The starting design is an antibody Fv that sits on structural protein P5 from Porphyromonas, with its long CDR-H3 loop at the center of the interface, flanked by CDR-H2 and the light-chain loops.

Target: MTQPRGLRNNNPLNIRRTQSKWLGEVDSLKGQRDTAFCQFSSLVYGYRAAGKLLQTYQKKYKLYVLSQIIGRWAPPSENNTRAYADRVATQMTQELGEPISVASLLDVCKDKETLCALLVSMHLVENGQFPSALELNAINQAVAMLCRG

Starting design: VH: QVQLQQSGPRLVRPSQTLSLTCAISGDSVSNDDFLISWIRQSPSRGLEWLGRTAYLSSWINDYAVSVKSRITVNPDTSRNQFTLQLNSVTPEDTALYYCARVDIQPRVPPPELFGYWGQGTLVTVSS VL: QSALTQPASVSGSPGQSITISCTGTSSDIGDYDFVNWYQQHPDKAPKVLLYEVSNRPSGVSSRFSGSKSGNTASLTISGLQAEDQADYHCSSDTEDDEPVFGGGTKLTVL

This is the structural model for those sequences.
């Protein structure tokens, strides 16, 4: 049984390589190099990189609306962006226990629960499966790293 | 090939509004794979980032803290250009003003590399 | 003023090597590889010389190299030539902060 590419790479939200490296990014895993997508030494670093990039969308690009965030992460030229955003909104509603729509305003920089819910929901869409208990723990650790004072 | 052509007045009086234009050729201002930043240069402060503007499903502006109360950048899609306005200028706003293009891509680490620069517009603020 | 510290000037003779430093903090240089270098000739806009510490764009001579140690990034120019006489600017643009520039370094080729 083949793991999803993002999980094999410890890069659950499929961040693309550049010549710069994220904290915890490695050149290969188990002798296998993915030339298109980042590989991280652990899932915590992979979720941290994704969470940081989502925070950057808010800080630099002022993207607060879920549909805008997903539109930048998974643009129509490469994805079914509407379906992606709809699925994320549905899952975030369950994670937060309140209605989330594609038009909802999110604060991923200051609201730890919102960032966690967004990472969980995007993981589901990217990998086709809900995060395992170990993956959920890694998300919580990554969010703790990003939200330290 | 992308080019950035700048225009605007060379002399502005204190307390007035500085208005500068950056026209884009070779690409649409509504394209979502780049943003435009404004940077100014003076002998006393060197290079200083002023803000960025992008089209990302809607128009987005992010301004430097030092000027955010006085600055506005407006796109003009019919002329494929951006207009910077800086209100209430003083002689300390005397500088060479640049627009610069930053290429961006989905899911990529985000260091802003100013890859293409306009030719610059020298603005003097004096009585 | 500038968040990144560069020497105001450096000089060298043709054929020599010189190094220009750019010093910041862990939060803008030390922990990140987001340092860029720009070359600016008189009356011209800056152009990219190096990006992300050490990467050269197409068309930039291999005489230009970059490195980083701790909170200091370095630009090295080997085989110095007259046309290298210019201003050199470092910058950093971390995910958390606005882009910042060094104060600039004037290189004189004697």
């Amino acid at each position: 049984m083949t793991q999803p590419r993002g999980l094999r790479n410890n890069n659950p939200l499929n961040i693309r390589r550049t010549q710069s490296k994220w904290l915890g990014e490695v050149d290969s895993l188990k002798g296998q190099r993915d030339t298109a997508f980042c590989q991280f030494s652990s899932l915590v670093y992979g979720y941290r990189a994704a969470g940081k990039l989502l925070q950057t969308y808010q800080k630099k690009y002022k993207l607060y609306v879920l549909s805008q965030i997903i539109g930048r992460w998974a643009p129509p030229s490469e994805n079914n962006t509407r379906a992606y955003a709809d699925r994320v909104a549905t899952q975030m509603t369950q994670e937060l226990g309140e209605p989330i729509s594609v038009a909802s305003l999110l604060d991923v920089c200051k609201d730890k629960e919102t960032l966690c819910a967004l990472l969980v929901s995007m993981h589901l869409v990217e990998n086709g499966q809900f995060p395992s208990a170990l993956e959920l723990n890694a998300i919580n650790q990554a969010v703790a790293m990003l939200c330290r004072g | 090939q992308v080019q950035l052509q700048q225009s605007g007045p060379r002399l502005v009086r204190p307390s007035q509004t500085l208005s500068l234009t950056c026209a884009i050729s070779g690409d649409s201002v509504s394209n979502d794979d780049f943003l435009i930043s404004w940077i100014r240069q003076s002998p006393s402060r060197g290079l200083e980032w002023l803000g960025r503007t992008a089209y990302l499903s809607s128009w987005i502006n992010d301004y430097a803290v030092s000027v955010k109360s006085r600055i506005t950048v407006n796109p003009d899609t019919s002329r494929n250009q951006f207009t910077l306005q800086l209100n209430s200028v003083t002689p300390e706003d005397t500088a060479l003003y640049y627009c610069a293009r930053v290429d961006i891509q989905p899911r990529v680490p985000p260091p802003e590399l100013f890859g293409y620069w306009g030719q610059g517009t020298l603005v003097t603020v004096s009585s | 003023q500038s968040a990144l510290t560069q020497p105001a000037s450096v000089s060298g003779s043709p054929g020599q090597s010189i190094t220009i430093s750019c010093t910041g903090t862990s939060s803008d240089i030390g922990d990140y590889d987001f340092v860029n270098w720009y070359q600016q000739h008189p009356d011209k806009a800056p152009k990219v010389l190096l990006y992300e510490v050490s990467n050269r764009p197409s068309g930039v001579s291999s005489r230009f190299s970059g490195s980083k140690s701790g909170n200091t990034a370095s630009l090295t120019i080997s085989g110095l030539q007259a046309e290298d006489q210019a201003d050199y600017h470092c910058s950093s643009d971390t995910e958390d902060d606005e882009p910042v520039f060094g104060g600039g370094t004037k290189l004189t080729v004697l």

All structures and binding effects here come from computation, not experiment. Residues are numbered sequentially along each chain, not by an antibody scheme.

CDR-H3 contacts target residues including Thr18, Trp22, Arg72 and Trp73. CDR-H2 lies against target Tyr61 and Leu63, while the light chain meets target Gln19, Ser20 and Lys60.

## Variant 1: Gln105 and Arg107

The heavy chain takes glutamate in place of Gln105, which grazes target Arg72, and lysine in place of Arg107. That arginine hydrogen-bonds to the target backbone at Leu13, Arg16 and Trp73, rests against Trp73, and forms a salt bridge with Glu126.

Computed binding goes down sharply. No reliable pose emerges, so contacts cannot explain the loss.

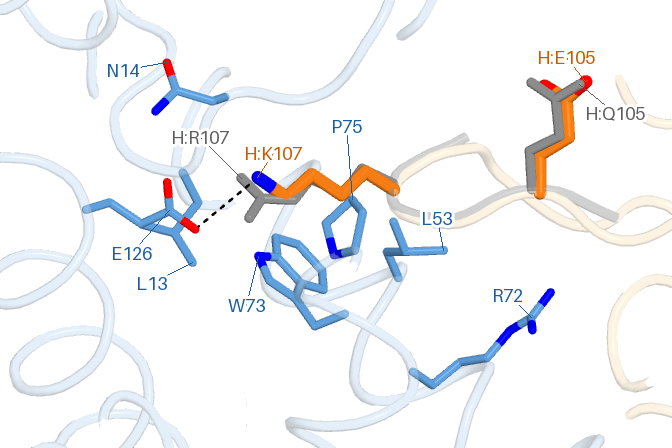
Lysine in place of heavy-chain Arg107 and glutamate in place of Gln105, near target Arg72, Trp73 and Glu126, with old side chains gray, new ones orange and target residues blue. The close-ups each come from a single predicted structure, whose polar contacts are dashed; the discussion ignores those that don't recur across predictions.

## Variant 2: Gln105 and Arg107

Glutamate in place of heavy-chain Gln105 now comes with tyrosine in place of Arg107, the partner of target Glu126.

The variant is inferior to the start by the score. The glutamate still only grazes target Arg72. The tyrosine nestles among target Ile15, Arg16, Leu53 and Trp73, but this packing probably cannot repay the lost salt bridge and hydrogen bonds.

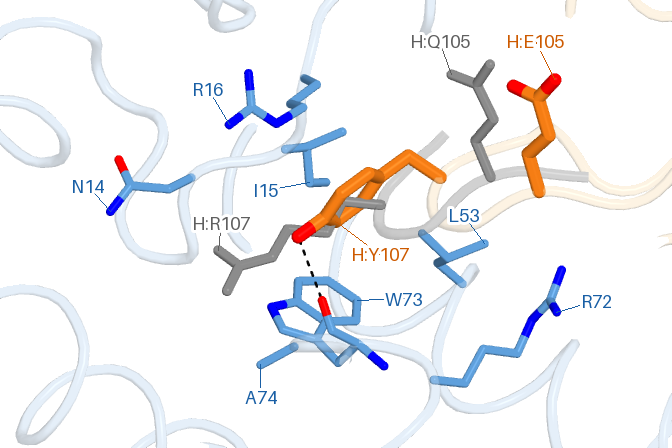
Tyrosine in place of heavy-chain Arg107 and glutamate in place of Gln105, near target Ile15, Arg72 and Trp73.

## Variant 3: Arg107 and Asn55

Aspartate in place of heavy-chain Arg107 reverses the charge facing target Glu126. It comes with lysine in place of light-chain Asn55, which hydrogen-bonds to target Gln19.

The predicted effect is strongly negative, with no dependable pose. Repulsion from target Glu126 is a plausible contributor.

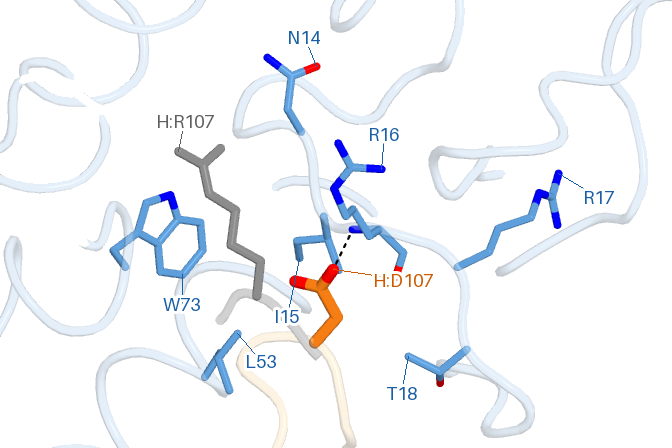
Aspartate in place of heavy-chain Arg107, near target Arg16 and Trp73.

## Variant 4: Asp97

CDR-L3 takes tyrosine in place of light-chain Asp97, which hardly reaches target Lys60.

The substitution is computed to be favorable, making this the best design so far. The tyrosine hydrogen-bonds to target Thr56 and lies against Thr56, Lys59 and Lys60, while heavy-chain Glu112 gains a salt bridge to target Lys60. The lysines' long hydrocarbon stems likely offer a good surface for the ring.

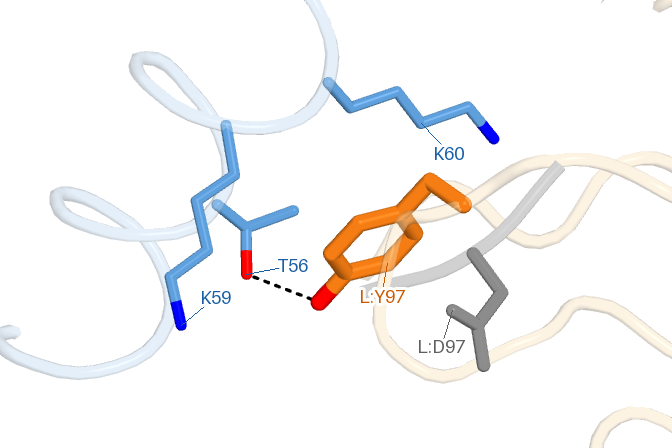
Tyrosine in place of light-chain Asp97, near target Thr56, Lys59 and Lys60, with the old binder overlaid on the new pose.

## Variant 5: Leu35 and Ile60

The heavy chain takes valine in place of both Leu35, which now skims target Tyr61, and Ile60, which contacts target Tyr61 and Leu63.

By the score, this is far inferior to the best design so far. Shortening two neighbors of target Tyr61 may loosen the fit, but the pose is too uncertain to tell.

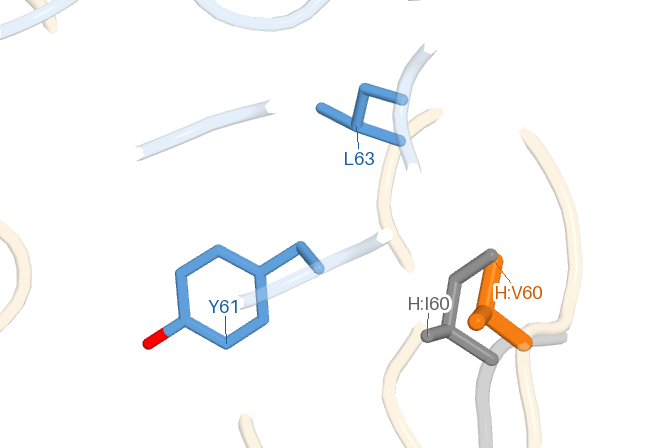
Valine in place of heavy-chain Ile60, near target Tyr61 and Leu63.

## Variant 6: Ser58 and Pro109

The heavy chain gets tyrosine in place of Ser58, which hydrogen-bonds to target Gln68, and leucine in place of Pro109, which leans on target Trp22.

Computed binding goes up, and both substitutions are carried forward. The tyrosine keeps the hydrogen bond, adds another to the backbone of target Lys62, and covers target Leu63 and Gln68. The leucine stays on target Trp22. The ring's longer reach probably helps, though this variant cannot divide the credit.

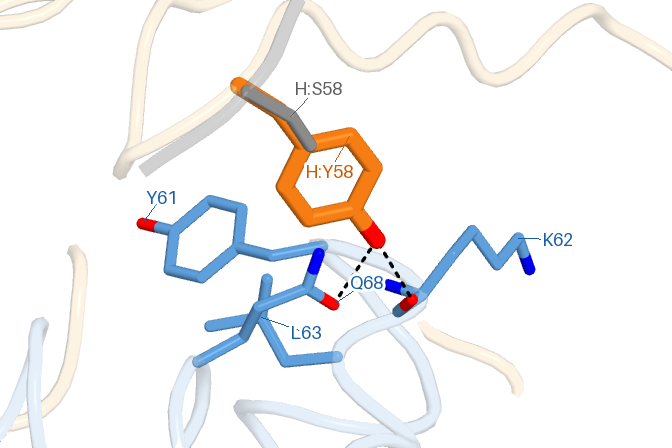
Tyrosine in place of heavy-chain Ser58, near target Lys62, Leu63 and Gln68.

## Variant 7: Leu35

The sole substitution is valine in place of heavy-chain Leu35, at the edge of target Tyr61.

It is computed to be highly unfavorable. Valine does contact target Tyr61, but heavy-chain Asp32 and Pro106 lose their contacts with target Arg72. Branching so near the backbone may disturb the surrounding loops.

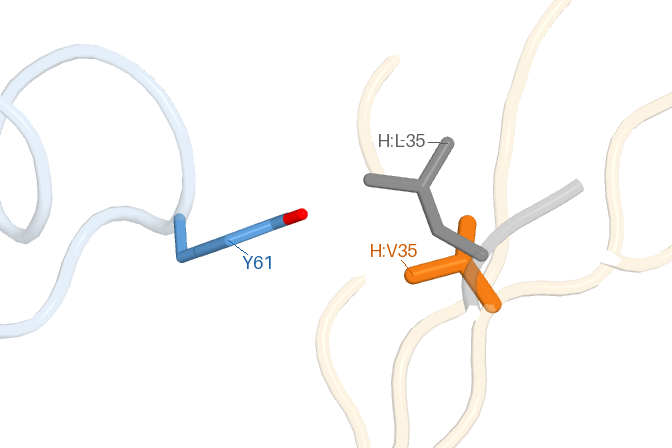
Valine in place of heavy-chain Leu35, beside target Tyr61.

## Variant 8: Ile60 and Arg107

The heavy chain takes valine in place of Ile60, against target Tyr61, and lysine in place of Arg107, paired with target Glu126.

The predicted effect is negative. Valine still meets Tyr61 and lysine keeps the salt bridge, but the hydrogen bonds to the target backbone at Leu13 and Trp73 vanish. Lysine's single amine seems a poor substitute for arginine's fan of hydrogen-bond donors.

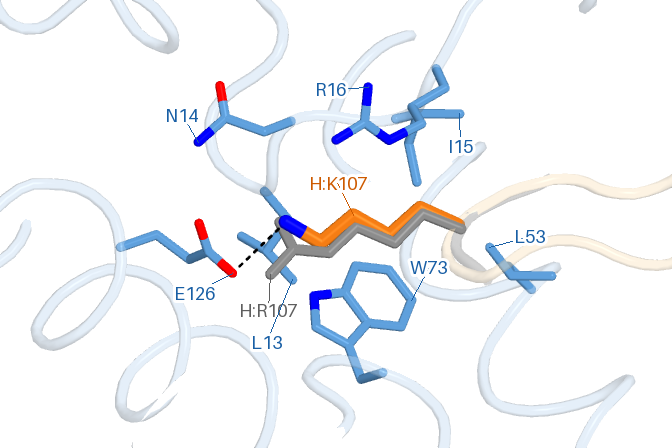
Lysine in place of heavy-chain Arg107, near target Leu13, Trp73 and Glu126.

## Variant 9: Ile60 and Pro111

Valine in place of heavy-chain Ile60, against target Tyr61, now comes with asparagine in place of heavy-chain Pro111, which brushes target Lys60.

The pair is superior by the score and joins the best design so far. Both positions keep their contacts, while heavy-chain Pro110 settles against target Lys60 and light-chain Asp31 gains a salt bridge to target Arg48. Removing a rigid proline may let CDR-H3 adjust, but neither substitution is tested alone.

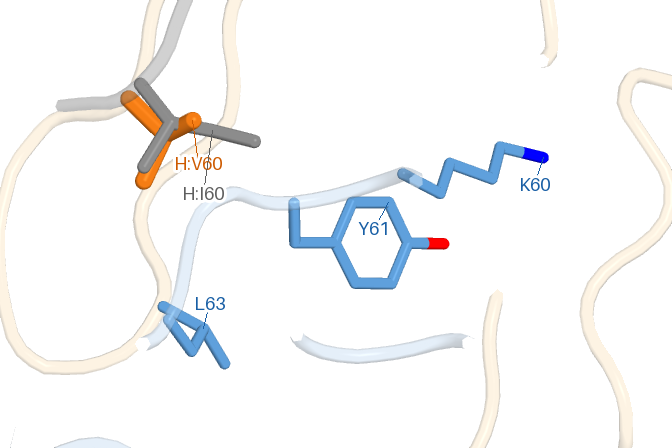
Valine in place of heavy-chain Ile60, near target Tyr61 and Leu63.

## Variant 10: Asn55

CDR-L2 receives lysine in place of light-chain Asn55, which now hydrogen-bonds to target Ser20.

Computed binding goes down. Lysine gives up that bond to lie along target Gln19, and the salt bridge to target Arg48 is lost. A short polar side chain appears to suit this target loop better.

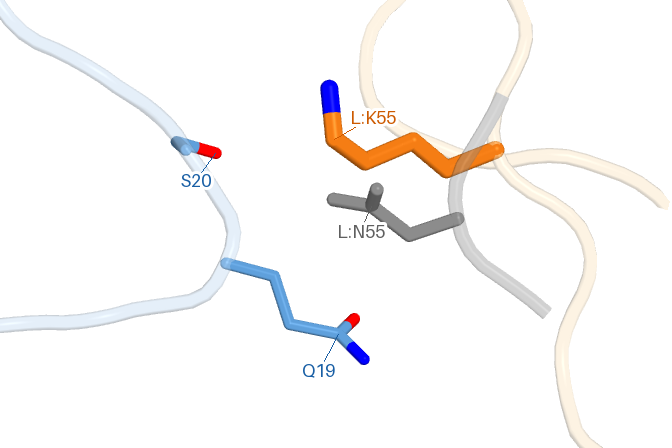
Lysine in place of light-chain Asn55, near target Gln19 and Ser20.

## Variant 11: Arg107 and Glu112

The heavy chain takes lysine in place of Arg107 and glutamine in place of Glu112. The old residues form salt bridges with target Glu126 and Lys60, respectively.

The result is far inferior by the score. Lysine again misses the backbone of target Leu13 and Trp73, and neutral glutamine loses the salt bridge to target Lys60. Both losses may contribute.

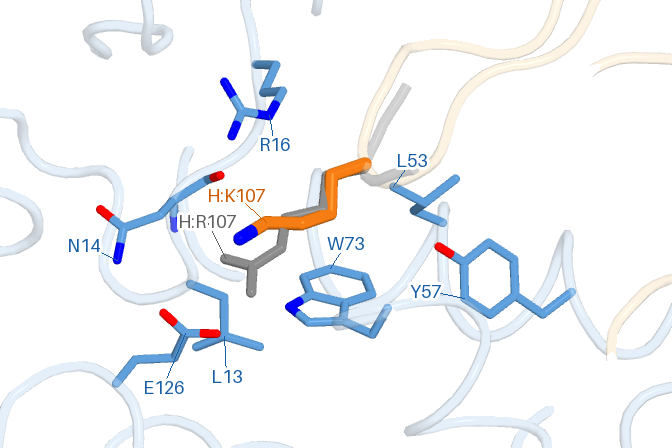
Lysine in place of heavy-chain Arg107, near target Leu13, Tyr57, Trp73 and Glu126.

## Variant 12: Val108 and Asp33

This variant has threonine in place of heavy-chain Val108, which rests on target Thr18, and asparagine in place of light-chain Asp33, which has no lasting target contact.

The pair is computed to be unfavorable. Contacts at both positions are unchanged, and light-chain Tyr32 even gains a hydrogen bond to target Arg48, so the contacts leave the loss unexplained.

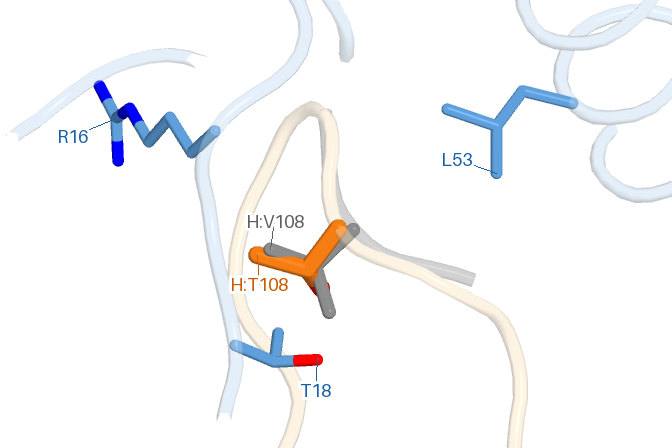
Threonine in place of heavy-chain Val108, near target Arg16, Thr18 and Leu53.

## Variant 13: Leu35 and Leu56

The heavy chain gets valine in place of Leu35, now against target Tyr61, and phenylalanine in place of Leu56, which touches target Tyr61 and Arg72.

The predicted effect is negative. Phenylalanine also reaches target Leu63, and heavy-chain Asp33 gains a salt bridge to target Arg72. However, heavy-chain Asp32 loses its backbone hydrogen bond to that arginine, as it does with the valine alone, which casts suspicion on the valine.

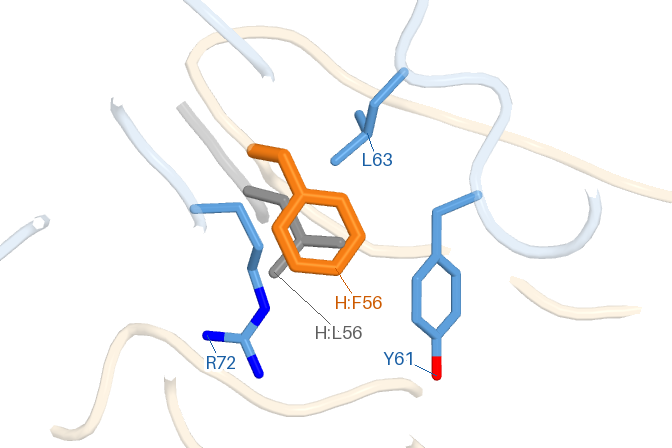
Phenylalanine in place of heavy-chain Leu56, near target Tyr61, Leu63 and Arg72.

## Variant 14: Val108

Threonine in place of heavy-chain Val108, against target Thr18, is now the only substitution.

Computed binding goes down steeply. The Thr18 contact survives, but heavy-chain Leu109 and Pro110 lose packing along target Thr56, Lys60 and Tyr61. Threonine resembles valine in shape, so its polar hydroxyl may be what unsettles the loop.

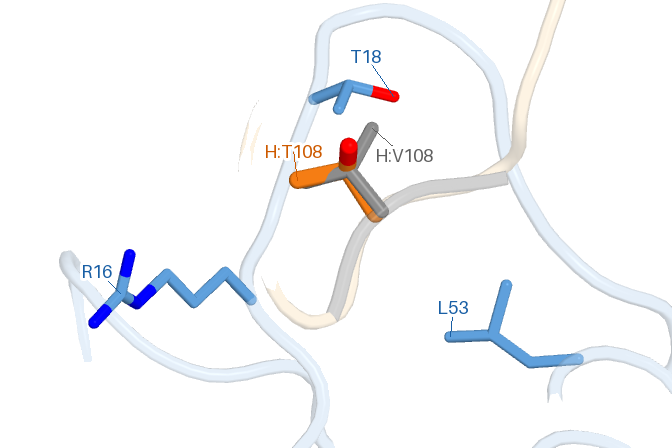
Threonine in place of heavy-chain Val108, beside target Thr18 and Leu53.

## Variant 15: Val108 and Asn55

Threonine in place of heavy-chain Val108, against target Thr18, is combined with lysine in place of light-chain Asn55, the partner of target Ser20.

The combination is computed to be strongly unfavorable. Lysine again trades the Ser20 bond for contact with target Gln19, and heavy-chain Pro106 leaves target Arg72. New hydrogen bonds from light-chain Tyr51 and Glu52 apparently cannot offset substitutions that are each unfavorable alone.

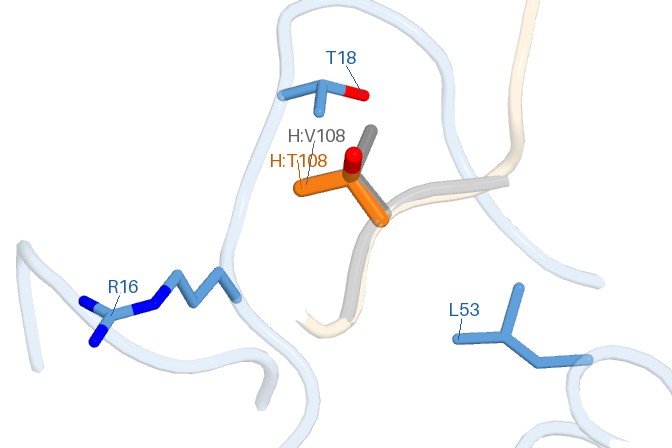
Threonine in place of heavy-chain Val108, with target Arg16, Thr18 and Leu53.

## Variant 16: Tyr58

Serine in place of heavy-chain Tyr58 restores the starting residue, removing a side chain that contacts target Lys62, Leu63 and Gln68.

The reversion is inferior by the score. Serine retains only the hydrogen bond to target Gln68. This isolates the tyrosine's benefit, which likely comes from its packing and its bond to the target backbone.

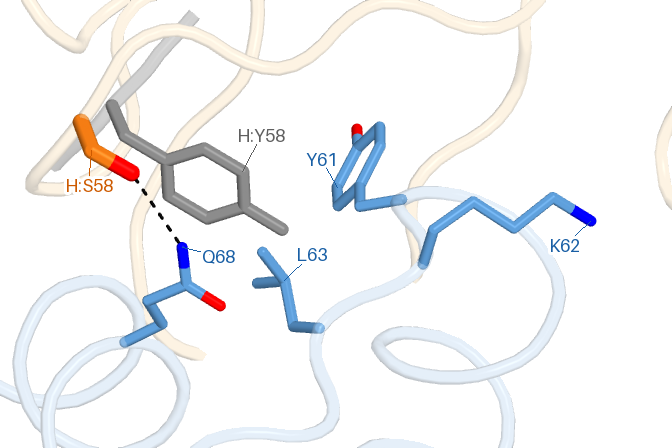
Serine in place of heavy-chain Tyr58, near target Lys62, Leu63 and Gln68.

## Variant 17: Ile104

CDR-H3 takes leucine in place of heavy-chain Ile104, which lies against target Arg72.

Computed binding goes down. Leucine contacts target Tyr61 instead, and heavy-chain Pro106 also loses target Arg72. The two side chains are isomers, so the position of the branch probably matters.

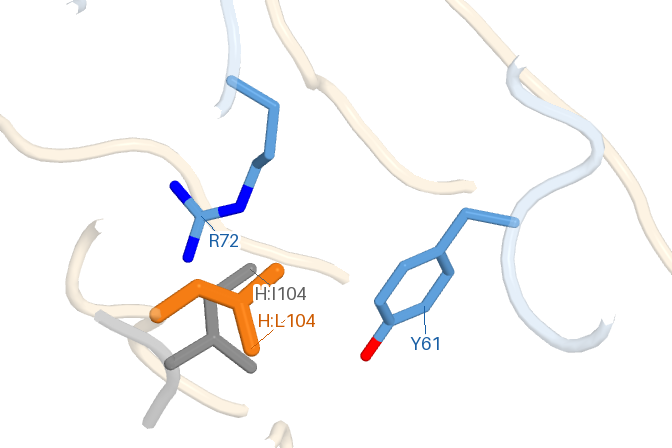
Leucine in place of heavy-chain Ile104, near target Tyr61 and Arg72.

## What the target wants

The best design overall is variant 9, far superior to the start by the score and with a confidently predicted interface. It carries light-chain Tyr97 and heavy-chain Tyr58, Val60, Leu109 and Asn111.

Final design: VH: QVQLQQSGPRLVRPSQTLSLTCAISGDSVSNDDFLISWIRQSPSRGLEWLGRTAYLSYWVNDYAVSVKSRITVNPDTSRNQFTLQLNSVTPEDTALYYCARVDIQPRVLPNELFGYWGQGTLVTVSS VL: QSALTQPASVSGSPGQSITISCTGTSSDIGDYDFVNWYQQHPDKAPKVLLYEVSNRPSGVSSRFSGSKSGNTASLTISGLQAEDQADYHCSSDTEDYEPVFGGGTKLTVL

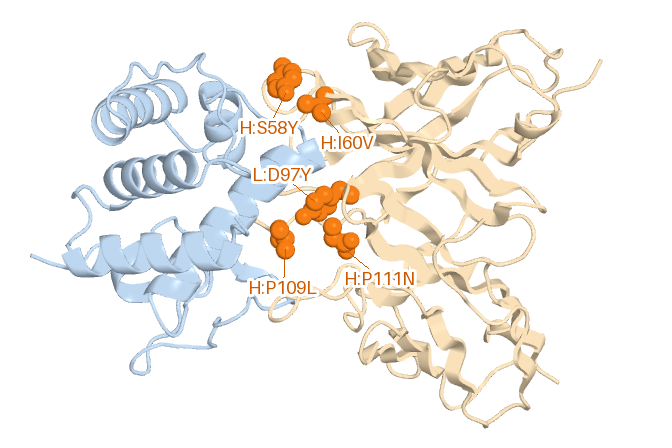
The final complex, with the target pale blue, the binder pale orange and side chains that differ from the start as orange spheres.

The predictions favor arginine at heavy-chain 107, where it engages both target Glu126 and the target backbone. Every variant replacing it loses ground, although none changes it alone. Nearby, they favor heavy-chain Ile104 against target Arg72, nonpolar Val108 against target Thr18, and probably acidic Glu112 facing target Lys60.

On the flanks, they favor tyrosines at heavy-chain 58, over target Leu63 and Gln68, and at light-chain 97, along target Thr56, Lys59 and Lys60. Light-chain 55 prefers asparagine to lysine, and heavy-chain 35 prefers leucine to valine. The predictions also warn against trusting mild-looking substitutions in CDR-H3, where even moving a branch or swapping a methyl for a hydroxyl lowers computed binding.